Our target is the Fe2OG dioxygenase domain-containing protein from Pentapetalae, a member of a family of enzymes that use iron to carry out oxidations. Everything I show you, structures and outcomes alike, is computed: the verdicts on binding reflect predicted interface quality, and no experiment stands behind them.

Here is the target sequence: MEVFAGAMANLAELLAGILVNNLGYRKEALQDICDSSTCFLRLNRYPACPISPEMFGLVPHTDSDFLTILSQDEVGGLQLLKDSKWVAVKPNQDALIVNIGDLFQAWSNDVYKSVEHKVMANEKRERYSIAYFMCPSYDSLIGSCRSQSLIYRNFTFRDYRNQVQQDVQKLGHKVGLSRFLLR

And here is the 65-residue minibinder we start from: RYPEIDADFSNRIILSRDMKPEFNDDGTISVRAPDDTLVVRIRLDPDAEYEVYRNEDGELVIERV

A model of the two together, with the target as the first chain:
């Protein structure tokens, strides 16, 4: 028994509370933002790709949520962008991966930063993962928890999703938080 | 290899587009890969209603109504 969906949801709430407390705020600051009705699970299958080891199972992106809890299998392929380099995440069946999403970056006024990541296809083995996405309600207003040196204008989760969708359709890729800069 | 997942933890479960659902008499959905390998079993909340559909990207969605 590796991971239950309920455990991922409970861990996301616990970790989000700790991260908020680390900024000097009470976890109640997230109560109006986080809504279990918009949170979701994603079960992904990444087929084997014998043609090339350079093929993506999932193209580079950041997550458009607050916090993602990821359970991956032993095949590997997850890479994170750190200091302009792709760093492989070694599979560990006793560990979960926790990613900061774009909305938490905006809420924390860049104190927490979302990470760009990708999944490389495996030549011979299919790969499975389960991810829990902690999201606000669509009409919640996302704004900085800080009052000075604001980086982003206020926006709703609905506005953010619509902008991401428009950018992907028009440009072929996500632009993300830079659309919402004040300056 | 994933165990049984209870649908009451989330309003939505999204699965890759090549996954195949099978509705069981015991109130679960068996989700299989294209080669019929069982990937996961999802237990539905008997007190809730669900829609099962494919979204614009062809992904299989199980959603509480």
């Amino acid at each position: 028994m590796e991971v239950f969906a309920g455990a991922m949801a409970n861990l996301a709430e616990l970790l989000a509370g700790i991260l908020v407390n680390n900024l000097g705020y009470r976890k109640e600051a997230l109560q109006d933002i986080c809504d279990s009705s918009t949170c979701f699970l994603r079960l992904n299958r990444y087929p084997a790709c014998p043609i090339s080891p350079e093929m993506f199972g999932l193209v580079p992106h950041t997550d458009s949520d607050f916090l993602t809890i990821l359970s991956q299998d032993e095949v590997g392929g997850l890479q994170l962008l750190k200091d302009s380099k792709w760093v492989a995440v070694k599979p560990n069946q006793d560990a979960l991966i926790v990613n900061i999403g774009d909305l938490f970056q905006a809420w924390s006024n860049d104190v927490y930063k979302s990470v760009e990541h990708k999944v490389m296809a495996n030549e011979k083995r299919e790969r499975y993962s389960i991810a829990y996405f902690m999201c606000p309600s669509y009409d919640s207003l996302i704004g900085s928890c800080r009052s000075q040196s604001l980086i982003y204008r206020n926006f709703t989760f609905r506005d953010y999703r619509n902008q991401v969708q428009q950018d992907v359709q028009k440009l072929g890729h996500k632009v993300g938080l830079s659309r919402f800069l004040l300056r | 290899r994933y165990p049984e997942i209870d649908a009451d933890f989330s309003n939505r479960i999204i699965l890759s587009r090549d996954m195949k659902p099978e509705f069981n008499d015991d109130g679960t959905i068996s989700v299989r890969a294209p080669d019929d390998t069982l990937v996961v079993r999802i237990r539905l909340d008997p007190d809730a209603e669900y829609e099962v559909y494919r979204n614009e990207d062809g992904e299989l969605v199980i959603e509480r109504v």

Look at how it sits in the model. The binder's second strand, Arg12 to Leu15, runs beside the target strand around Phe40 to Asn44, and the two trade backbone hydrogen bonds. Ile13, Ile14 and Leu15 add greasy contacts with the target's Leu41, Phe40 and Leu43. On the flanks, the binder's Asp18 and Glu59 form salt bridges with the target's Arg45 and Arg42. Near the front end, Tyr2 reaches the backbone of the target's Ser71, and Phe9 rests on the target's Ala5 and Gly6. Each round changes the current lead, and you can guess the outcome as we go.

Round 1: positions 4 and 15

The changes are glutamate 4 to lysine and leucine 15 to asparagine. In terms of predicted binding, the pair is a large step backward from the current lead, so the start stays. Glu4 has no steady contact with the target, while Leu15, in the second strand, lies against the target's Leu43. With both changes in, the model gives no placement we can trust. Perhaps polar asparagine is a poor match for that greasy leucine, but the two changes aren't separated.

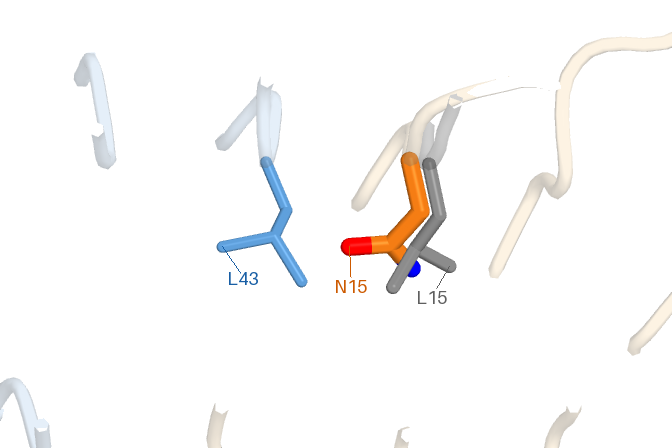
Leucine 15 to asparagine beside the target's Leu43, with the old side chain in gray, the new one in orange and the target in blue. Here and below, any dashes link polar atoms that lie close in one sampled model; only those that persist from model to model count as bonds in the text.

Round 2: positions 9 and 37

The changes are phenylalanine 9 to glutamine and threonine 37 to arginine, both in loops. If the binder undergoes them, its complex with the target is predicted to form more readily, and this becomes the current lead. Phe9 sat on the target's Ala5 and Gly6; Gln9 sits on its Ala9 instead. Thr37 touched nothing steadily, and Arg37 makes a salt bridge with the target's Glu126. Elsewhere, Ser10 now meets the target's Leu41, Asn11 gains a backbone bond with Cys39, and Tyr2 loses its bond to Ser71. The new pairing of opposite charges may help, though we can't split the credit.

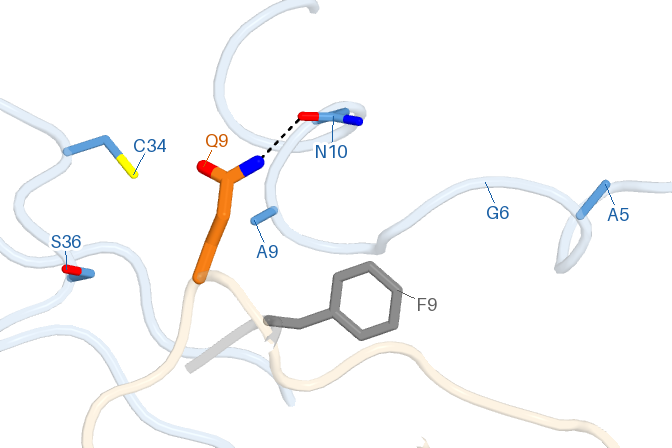
Phenylalanine 9 to glutamine, near the target's Ala5, Gly6, Ala9, Asn10, Cys34 and Ser36.

Round 3: positions 10 and 34

Serine 10 to alanine, proline 34 to tryptophan, binder against the target: a large predicted regression from the current lead, which stays. Ser10 rests on the target's Phe40 and Leu41, and Pro34 on its Arg45. Afterward neither residue has a reliable position in the model. Alanine lacks serine's hydroxyl and tryptophan is far bulkier than proline, but nothing here tells us which matters.

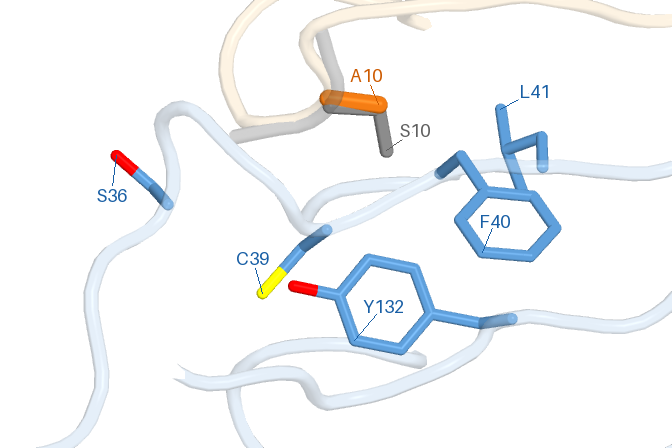
Serine 10 to alanine, near the target's Ser36, Cys39, Phe40, Leu41 and Tyr132.

Round 4: positions 9 and 13

The changes are glutamine 9 to asparagine and isoleucine 13 to glutamine. If I had to sum up the predicted effect in a word, it'd be worse, and by a lot; the current lead stays. Gln9 touches the target's Ala9, and Ile13, in the second strand, packs against its Leu41. The altered binder has no dependable pose. A polar side chain facing Leu41 is a plausible culprit, but asparagine 9 came along with it.

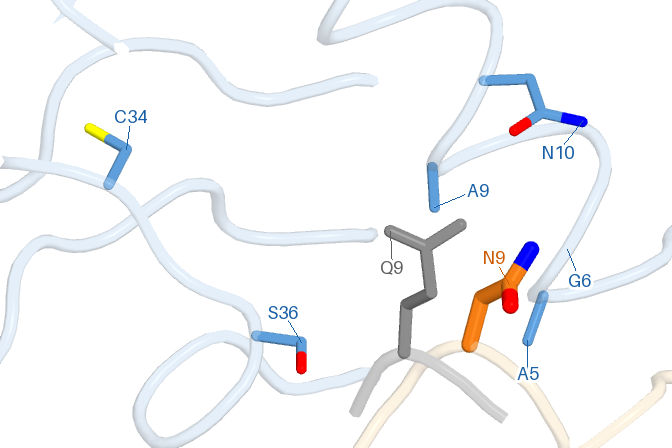
Glutamine 9 to asparagine, near the target's Ala5, Gly6, Ala9, Asn10, Cys34 and Ser36.

Round 5: positions 15 and 59

The changes are leucine 15 to alanine and glutamate 59 to aspartate. Seemingly, this variant's predicted affinity for the target is lower than the current lead's, so the lead stays. Ala15 still meets the target's Leu43, and Asp59 keeps the salt bridge with Arg42. Further off, Ile5 lets go of the target's Ile130 and Asn11 loses its backbone bond with Cys39. Alanine's smaller side chain may cover Leu43 less well, though the shortened acid could contribute too.

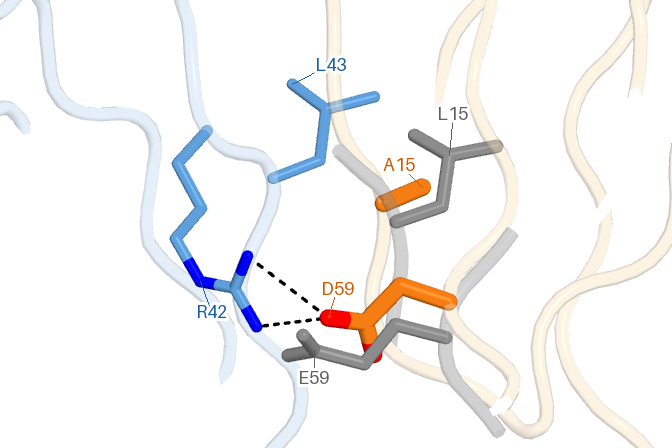
Leucine 15 to alanine and glutamate 59 to aspartate, with the target's Arg42 and Leu43.

Round 6: positions 10 and 48

The changes are serine 10 to valine and alanine 48 to valine. The predicted affinity, set against the current lead, comes out behind, and the lead stays. Val10 keeps serine's contacts with the target's Phe40 and Leu41 and adds Tyr132. Position 48 touches nothing steadily before or after. Pro3 loses the target's Phe4 and Val31 loses its Leu43, while Tyr2 gains Ser129 and Ile130. That mixed ledger doesn't explain the drop.

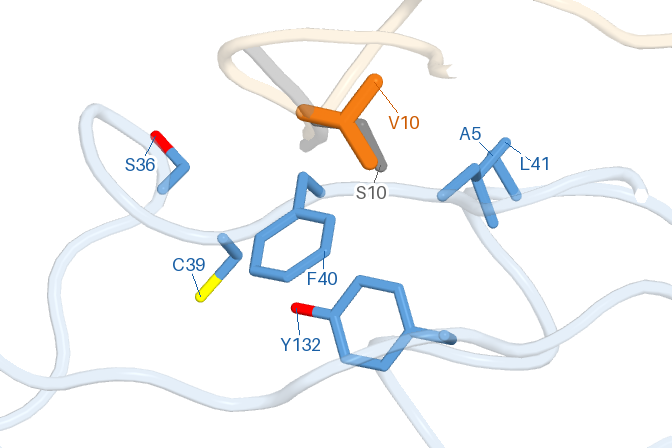
Serine 10 to valine, near the target's Ala5, Ser36, Cys39, Phe40, Leu41 and Tyr132.

Round 7: positions 9 and 11

The changes are glutamine 9 to phenylalanine and asparagine 11 to glycine. In terms of predicted binding, they are a large step backward, and the current lead stays. Phe9 finds plenty to touch: the target's Ala5, Leu41 and Tyr132. But Asn11 had packed on the target's Ser37 and shared a backbone bond with Cys39, and Gly11 only grazes Ser36 and Cys39. Glycine has no side chain to fill that spot, which may be part of the cost.

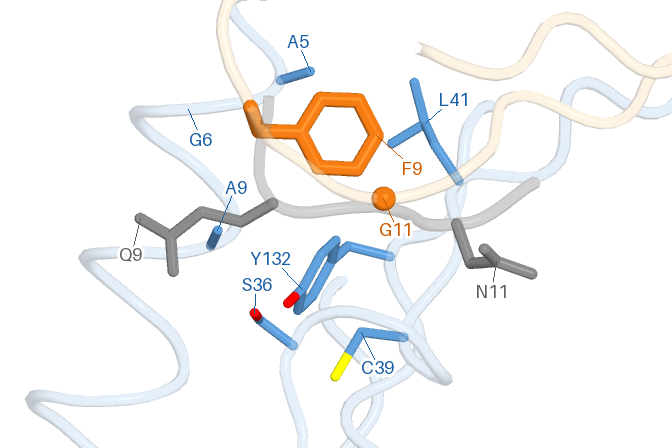
Glutamine 9 to phenylalanine and asparagine 11 to glycine, near the target's Ala5, Gly6, Ala9, Ser36, Cys39, Leu41 and Tyr132.

Round 8: position 14

One change: isoleucine 14 to asparagine. If the binder undergoes it, its complex with the target is predicted to form far less readily; the current lead stays. Ile14 is in the middle of the second strand, packed on the target's Phe40 and Arg42, with backbone bonds to Leu41 and Leu43. With asparagine the model no longer holds a confident arrangement. Polar asparagine is probably a poor partner for Phe40.

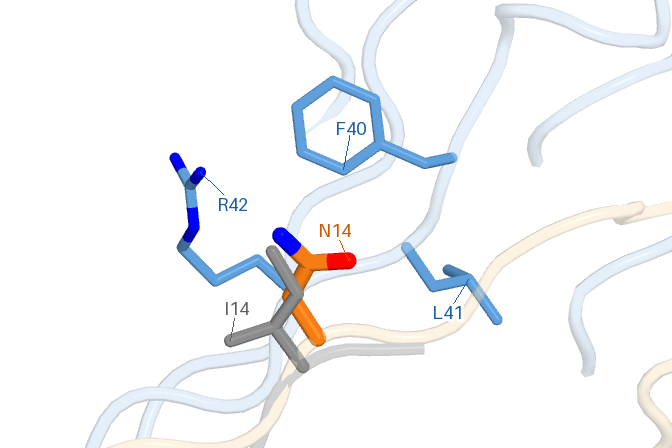
Isoleucine 14 to asparagine, near the target's Phe40, Leu41 and Arg42.

Round 9: position 5

Isoleucine 5 to methionine, binder against the target: a large predicted regression, and the current lead stays. Ile5, in the first strand, packs on the target's Ile130. Met5 turns up on Leu41 instead, and Ser10 loses its own contact with that leucine. Both side chains are greasy, so the likelier issue is methionine's longer, more flexible shape, though the contacts hardly account for so big a fall.

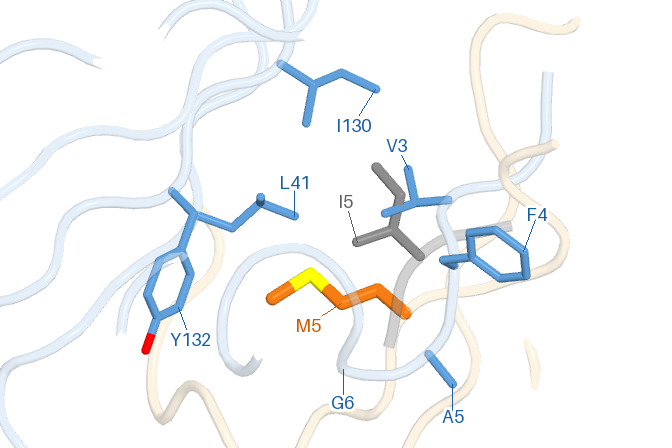
Isoleucine 5 to methionine, near the target's Val3, Phe4, Ala5, Gly6, Leu41, Ile130 and Tyr132.

Round 10: positions 3 and 6

The changes are proline 3 to methionine and aspartate 6 to glutamate, both in the first strand. If I had to sum up the predicted effect in a word, it'd be better, and this is the current lead from here. Pro3 touched only the target's Phe4; Met3 also reaches Ser71 and Ile130. Residue 6 keeps its negative charge and just brushes the target either way. Ile5 gives up Ile130. Methionine's longer greasy chain is the likely attraction, but the changes came as a pair.

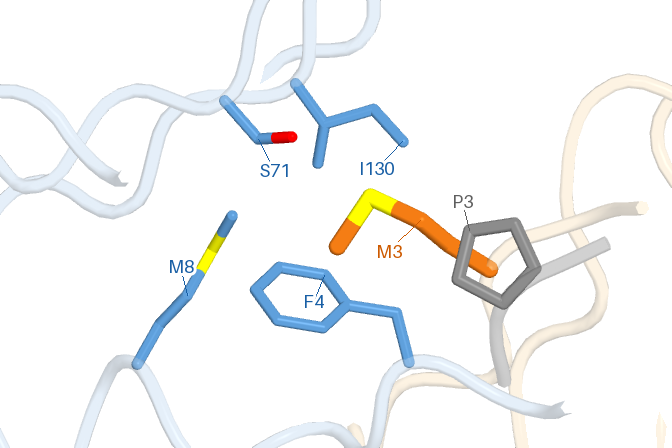
Proline 3 to methionine, near the target's Phe4, Met8, Ser71 and Ile130.

Round 11: position 10

One change: serine 10 to lysine. Seemingly, this variant's predicted affinity is much lower than the current lead's, and the lead stays. Ser10 again starts out against the target's Phe40 and Leu41. Lysine leaves no trustworthy pose to read. A long, charged side chain is probably hard to accommodate where a small one sat beside greasy neighbors.

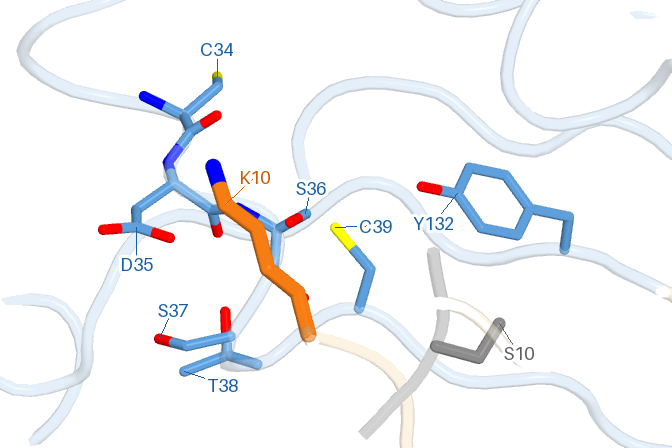
Serine 10 to lysine, laid onto the earlier design's pose, near the target's Cys34, Asp35, Ser36, Ser37, Thr38, Cys39 and Tyr132.

Round 12: position 11

One change: asparagine 11 to tyrosine. The predicted affinity, set against the current lead, comes out far behind, so the lead stays. Asn11 packs on the target's Ser37 and holds a backbone bond with Cys39. Tyr11 loses both and only skims Ser36 and Cys39. Its neighbors suffer too: Gln9 leaves the target's Ala9, and Ser10 leaves Phe40 and Leu41. Tyrosine may simply be too big here.

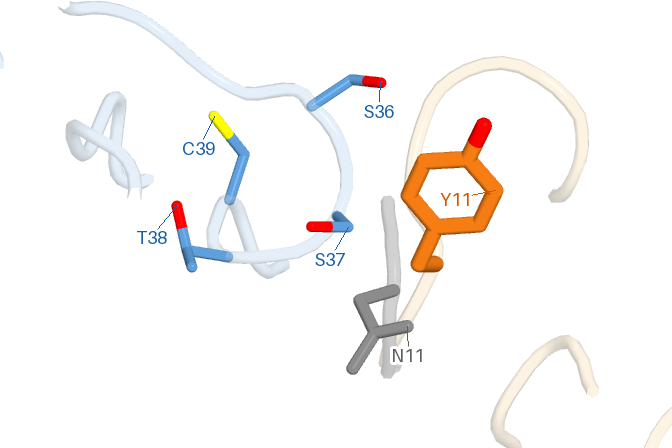
Asparagine 11 to tyrosine, near the target's Ser36, Ser37, Thr38 and Cys39.

Round 13: position 1

One change: arginine 1 to tyrosine. In terms of predicted binding, it is a step backward, and the current lead stays. Both side chains rest on the target's Met1, so the contacts don't explain the loss. What does disappear is arginine's positive charge, and the target has acidic Glu2 and Asp94 nearby; that may matter.

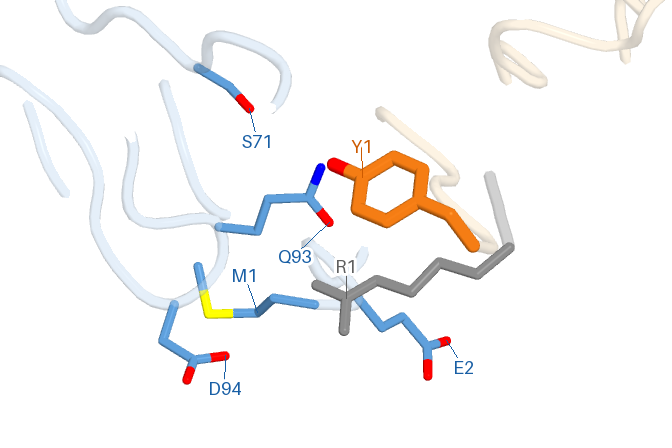
Arginine 1 to tyrosine, near the target's Met1, Glu2, Ser71, Gln93 and Asp94.

Round 14: position 39

One change: valine 39 to isoleucine. If the binder undergoes it, its complex with the target is predicted to form more readily, and it becomes the current lead. This residue, in the fifth strand, packs on the target's Tyr128 before and after. Isoleucine is one carbon larger, so it may offer that aromatic ring slightly more greasy surface.

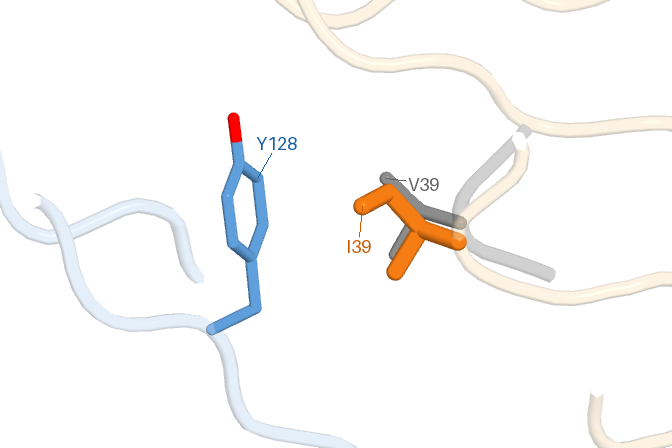
Valine 39 to isoleucine, beside the target's Tyr128.

Round 15: positions 7 and 15

Alanine 7 to serine, leucine 15 to isoleucine, binder against the target: a predicted regression, and the current lead stays. Residue 7 only brushes the target's Leu41 in both versions. Leu15 packs on Leu43, whereas Ile15 merely grazes it. Glu4 also loses a backbone bond with the target's Gly6. Isoleucine is just as greasy as leucine but branches differently, so shape may be the trouble.

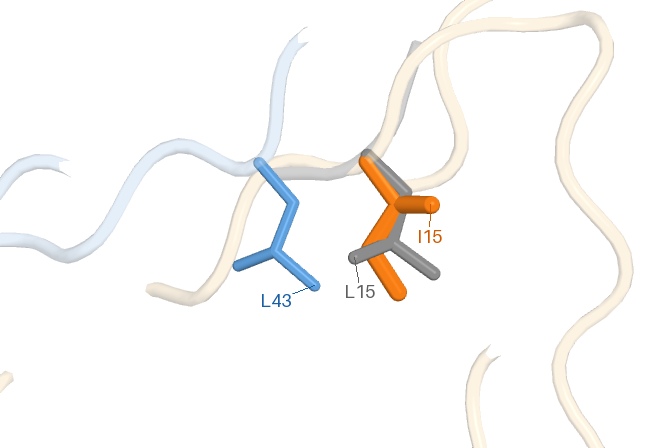
Leucine 15 to isoleucine, beside the target's Leu43.

Round 16: positions 2 and 3

The changes are tyrosine 2 to methionine and methionine 3 to valine. If I had to sum up the predicted effect in a word, it'd be worse; the current lead stays. Tyr2 packs on the target's Val3, and Met2 finds no steady partner. Met3 lightly touches Phe4, Ser71 and Ile130, and Val3 of the binder keeps only Ile130. Shorter valine probably can't reach as far, though both changes shed contacts.

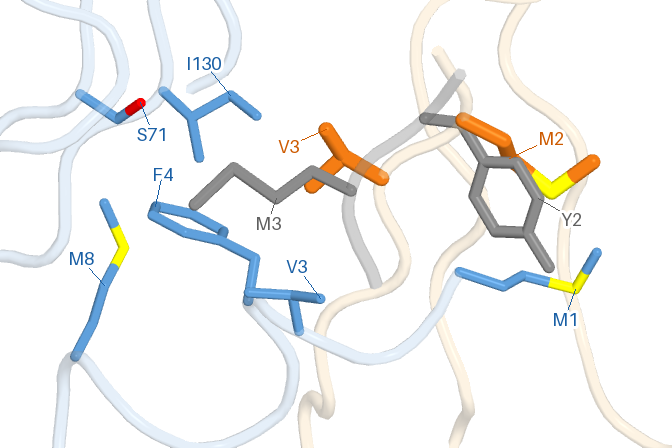
Tyrosine 2 to methionine and methionine 3 to valine, near the target's Met1, Val3, Phe4, Met8, Ser71 and Ile130.

Round 17: positions 34 and 64

The changes are proline 34 to tryptophan and arginine 64 to lysine. Seemingly, this variant's predicted affinity is higher than the current lead's, and it takes over as lead. Trp34 stays on the target's Arg45, and its backbone now bonds to Tyr128. Residue 64 has no steady contact either way. Arg1 gains a salt bridge with the target's Asp94, while Arg37 loses the one with Glu126. Tryptophan's broad aromatic surface may suit Arg45, but recall that it also appeared in Round 3, alongside alanine 10.

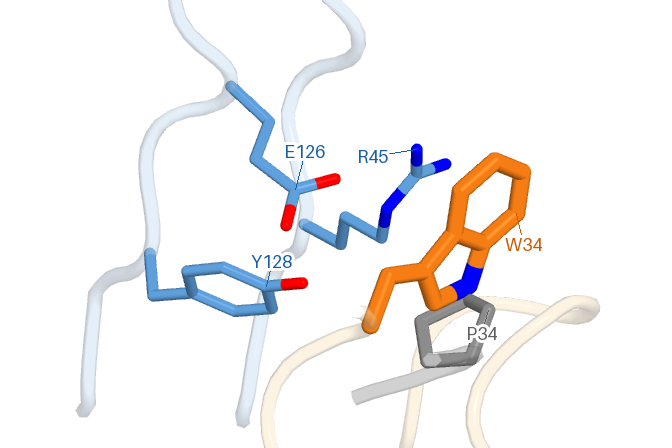
Proline 34 to tryptophan, near the target's Arg45, Glu126 and Tyr128.

Round 18: positions 16 and 33

The changes are serine 16 to aspartate and alanine 33 to leucine. The predicted affinity, set against the current lead, comes out far behind, and the lead stays. Asp16 keeps its hydrogen bonds to the backbones of the target's Leu43 and Arg45, and Leu33 still packs on Tyr128. At the other end, Arg1 loses Asp94 and Met3 loses Met8 and Ser71. The local contacts look largely intact, so they don't explain so large a fall.

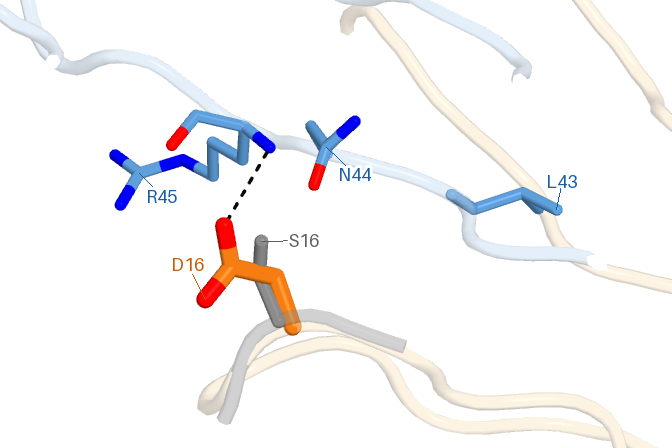
Serine 16 to aspartate, near the target's Leu43, Asn44 and Arg45.

Where we end up

The overall best is the lead from Round 17, predicted to bind far better than the start: RYMEIEADQSNRIILSRDMKPEFNDDGTISVRAWDDRLIVRIRLDPDAEYEVYRNEDGELVIEKV

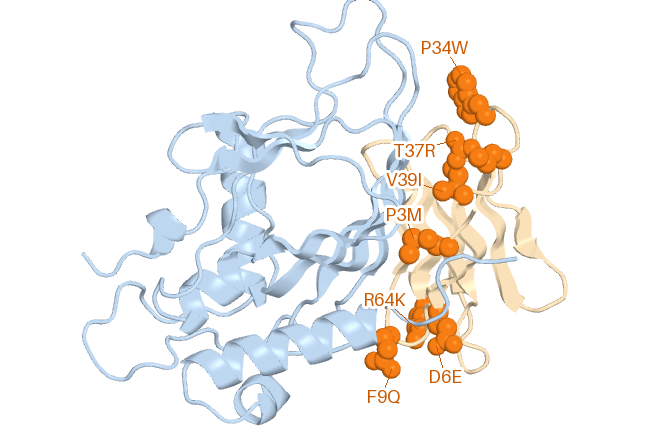
The whole final complex, with the target in pale blue, the binder in pale orange and the side chains that differ from the start as orange spheres.

So what does this target want from a binder, as far as the predictions go? First, a greasy strand beside its Phe40 to Asn44. Isoleucine is favored at 14, where asparagine alone does great harm. Isoleucine at 13 and leucine at 15 also look worth keeping, though every alternative there was tested alongside another change.

Next to that strand, keep serine at 10 and asparagine at 11. Lysine at 10 and tyrosine at 11 each fail badly alone, and the smaller replacements fail in company. Glutamine at 9 is favored more tentatively.

In the first strand, keep isoleucine at 5; methionine at 3 looks useful for its reach. Arginine suits position 1, near acidic Asp94. Over Tyr128, isoleucine at 39 is the one gain we can pin on a single change. Tryptophan at 34 seems to suit Arg45, with its partner change still unseparated. Keep the acids at 18 and 59 facing the target's arginines, but don't lean on arginine 37, whose salt bridge vanishes in the best design.

Above all, the predictions advise against polar side chains in the greasy strand and bulk or long charged chains at 10 and 11. And a contact that survives a change is no guarantee that the predicted binding does.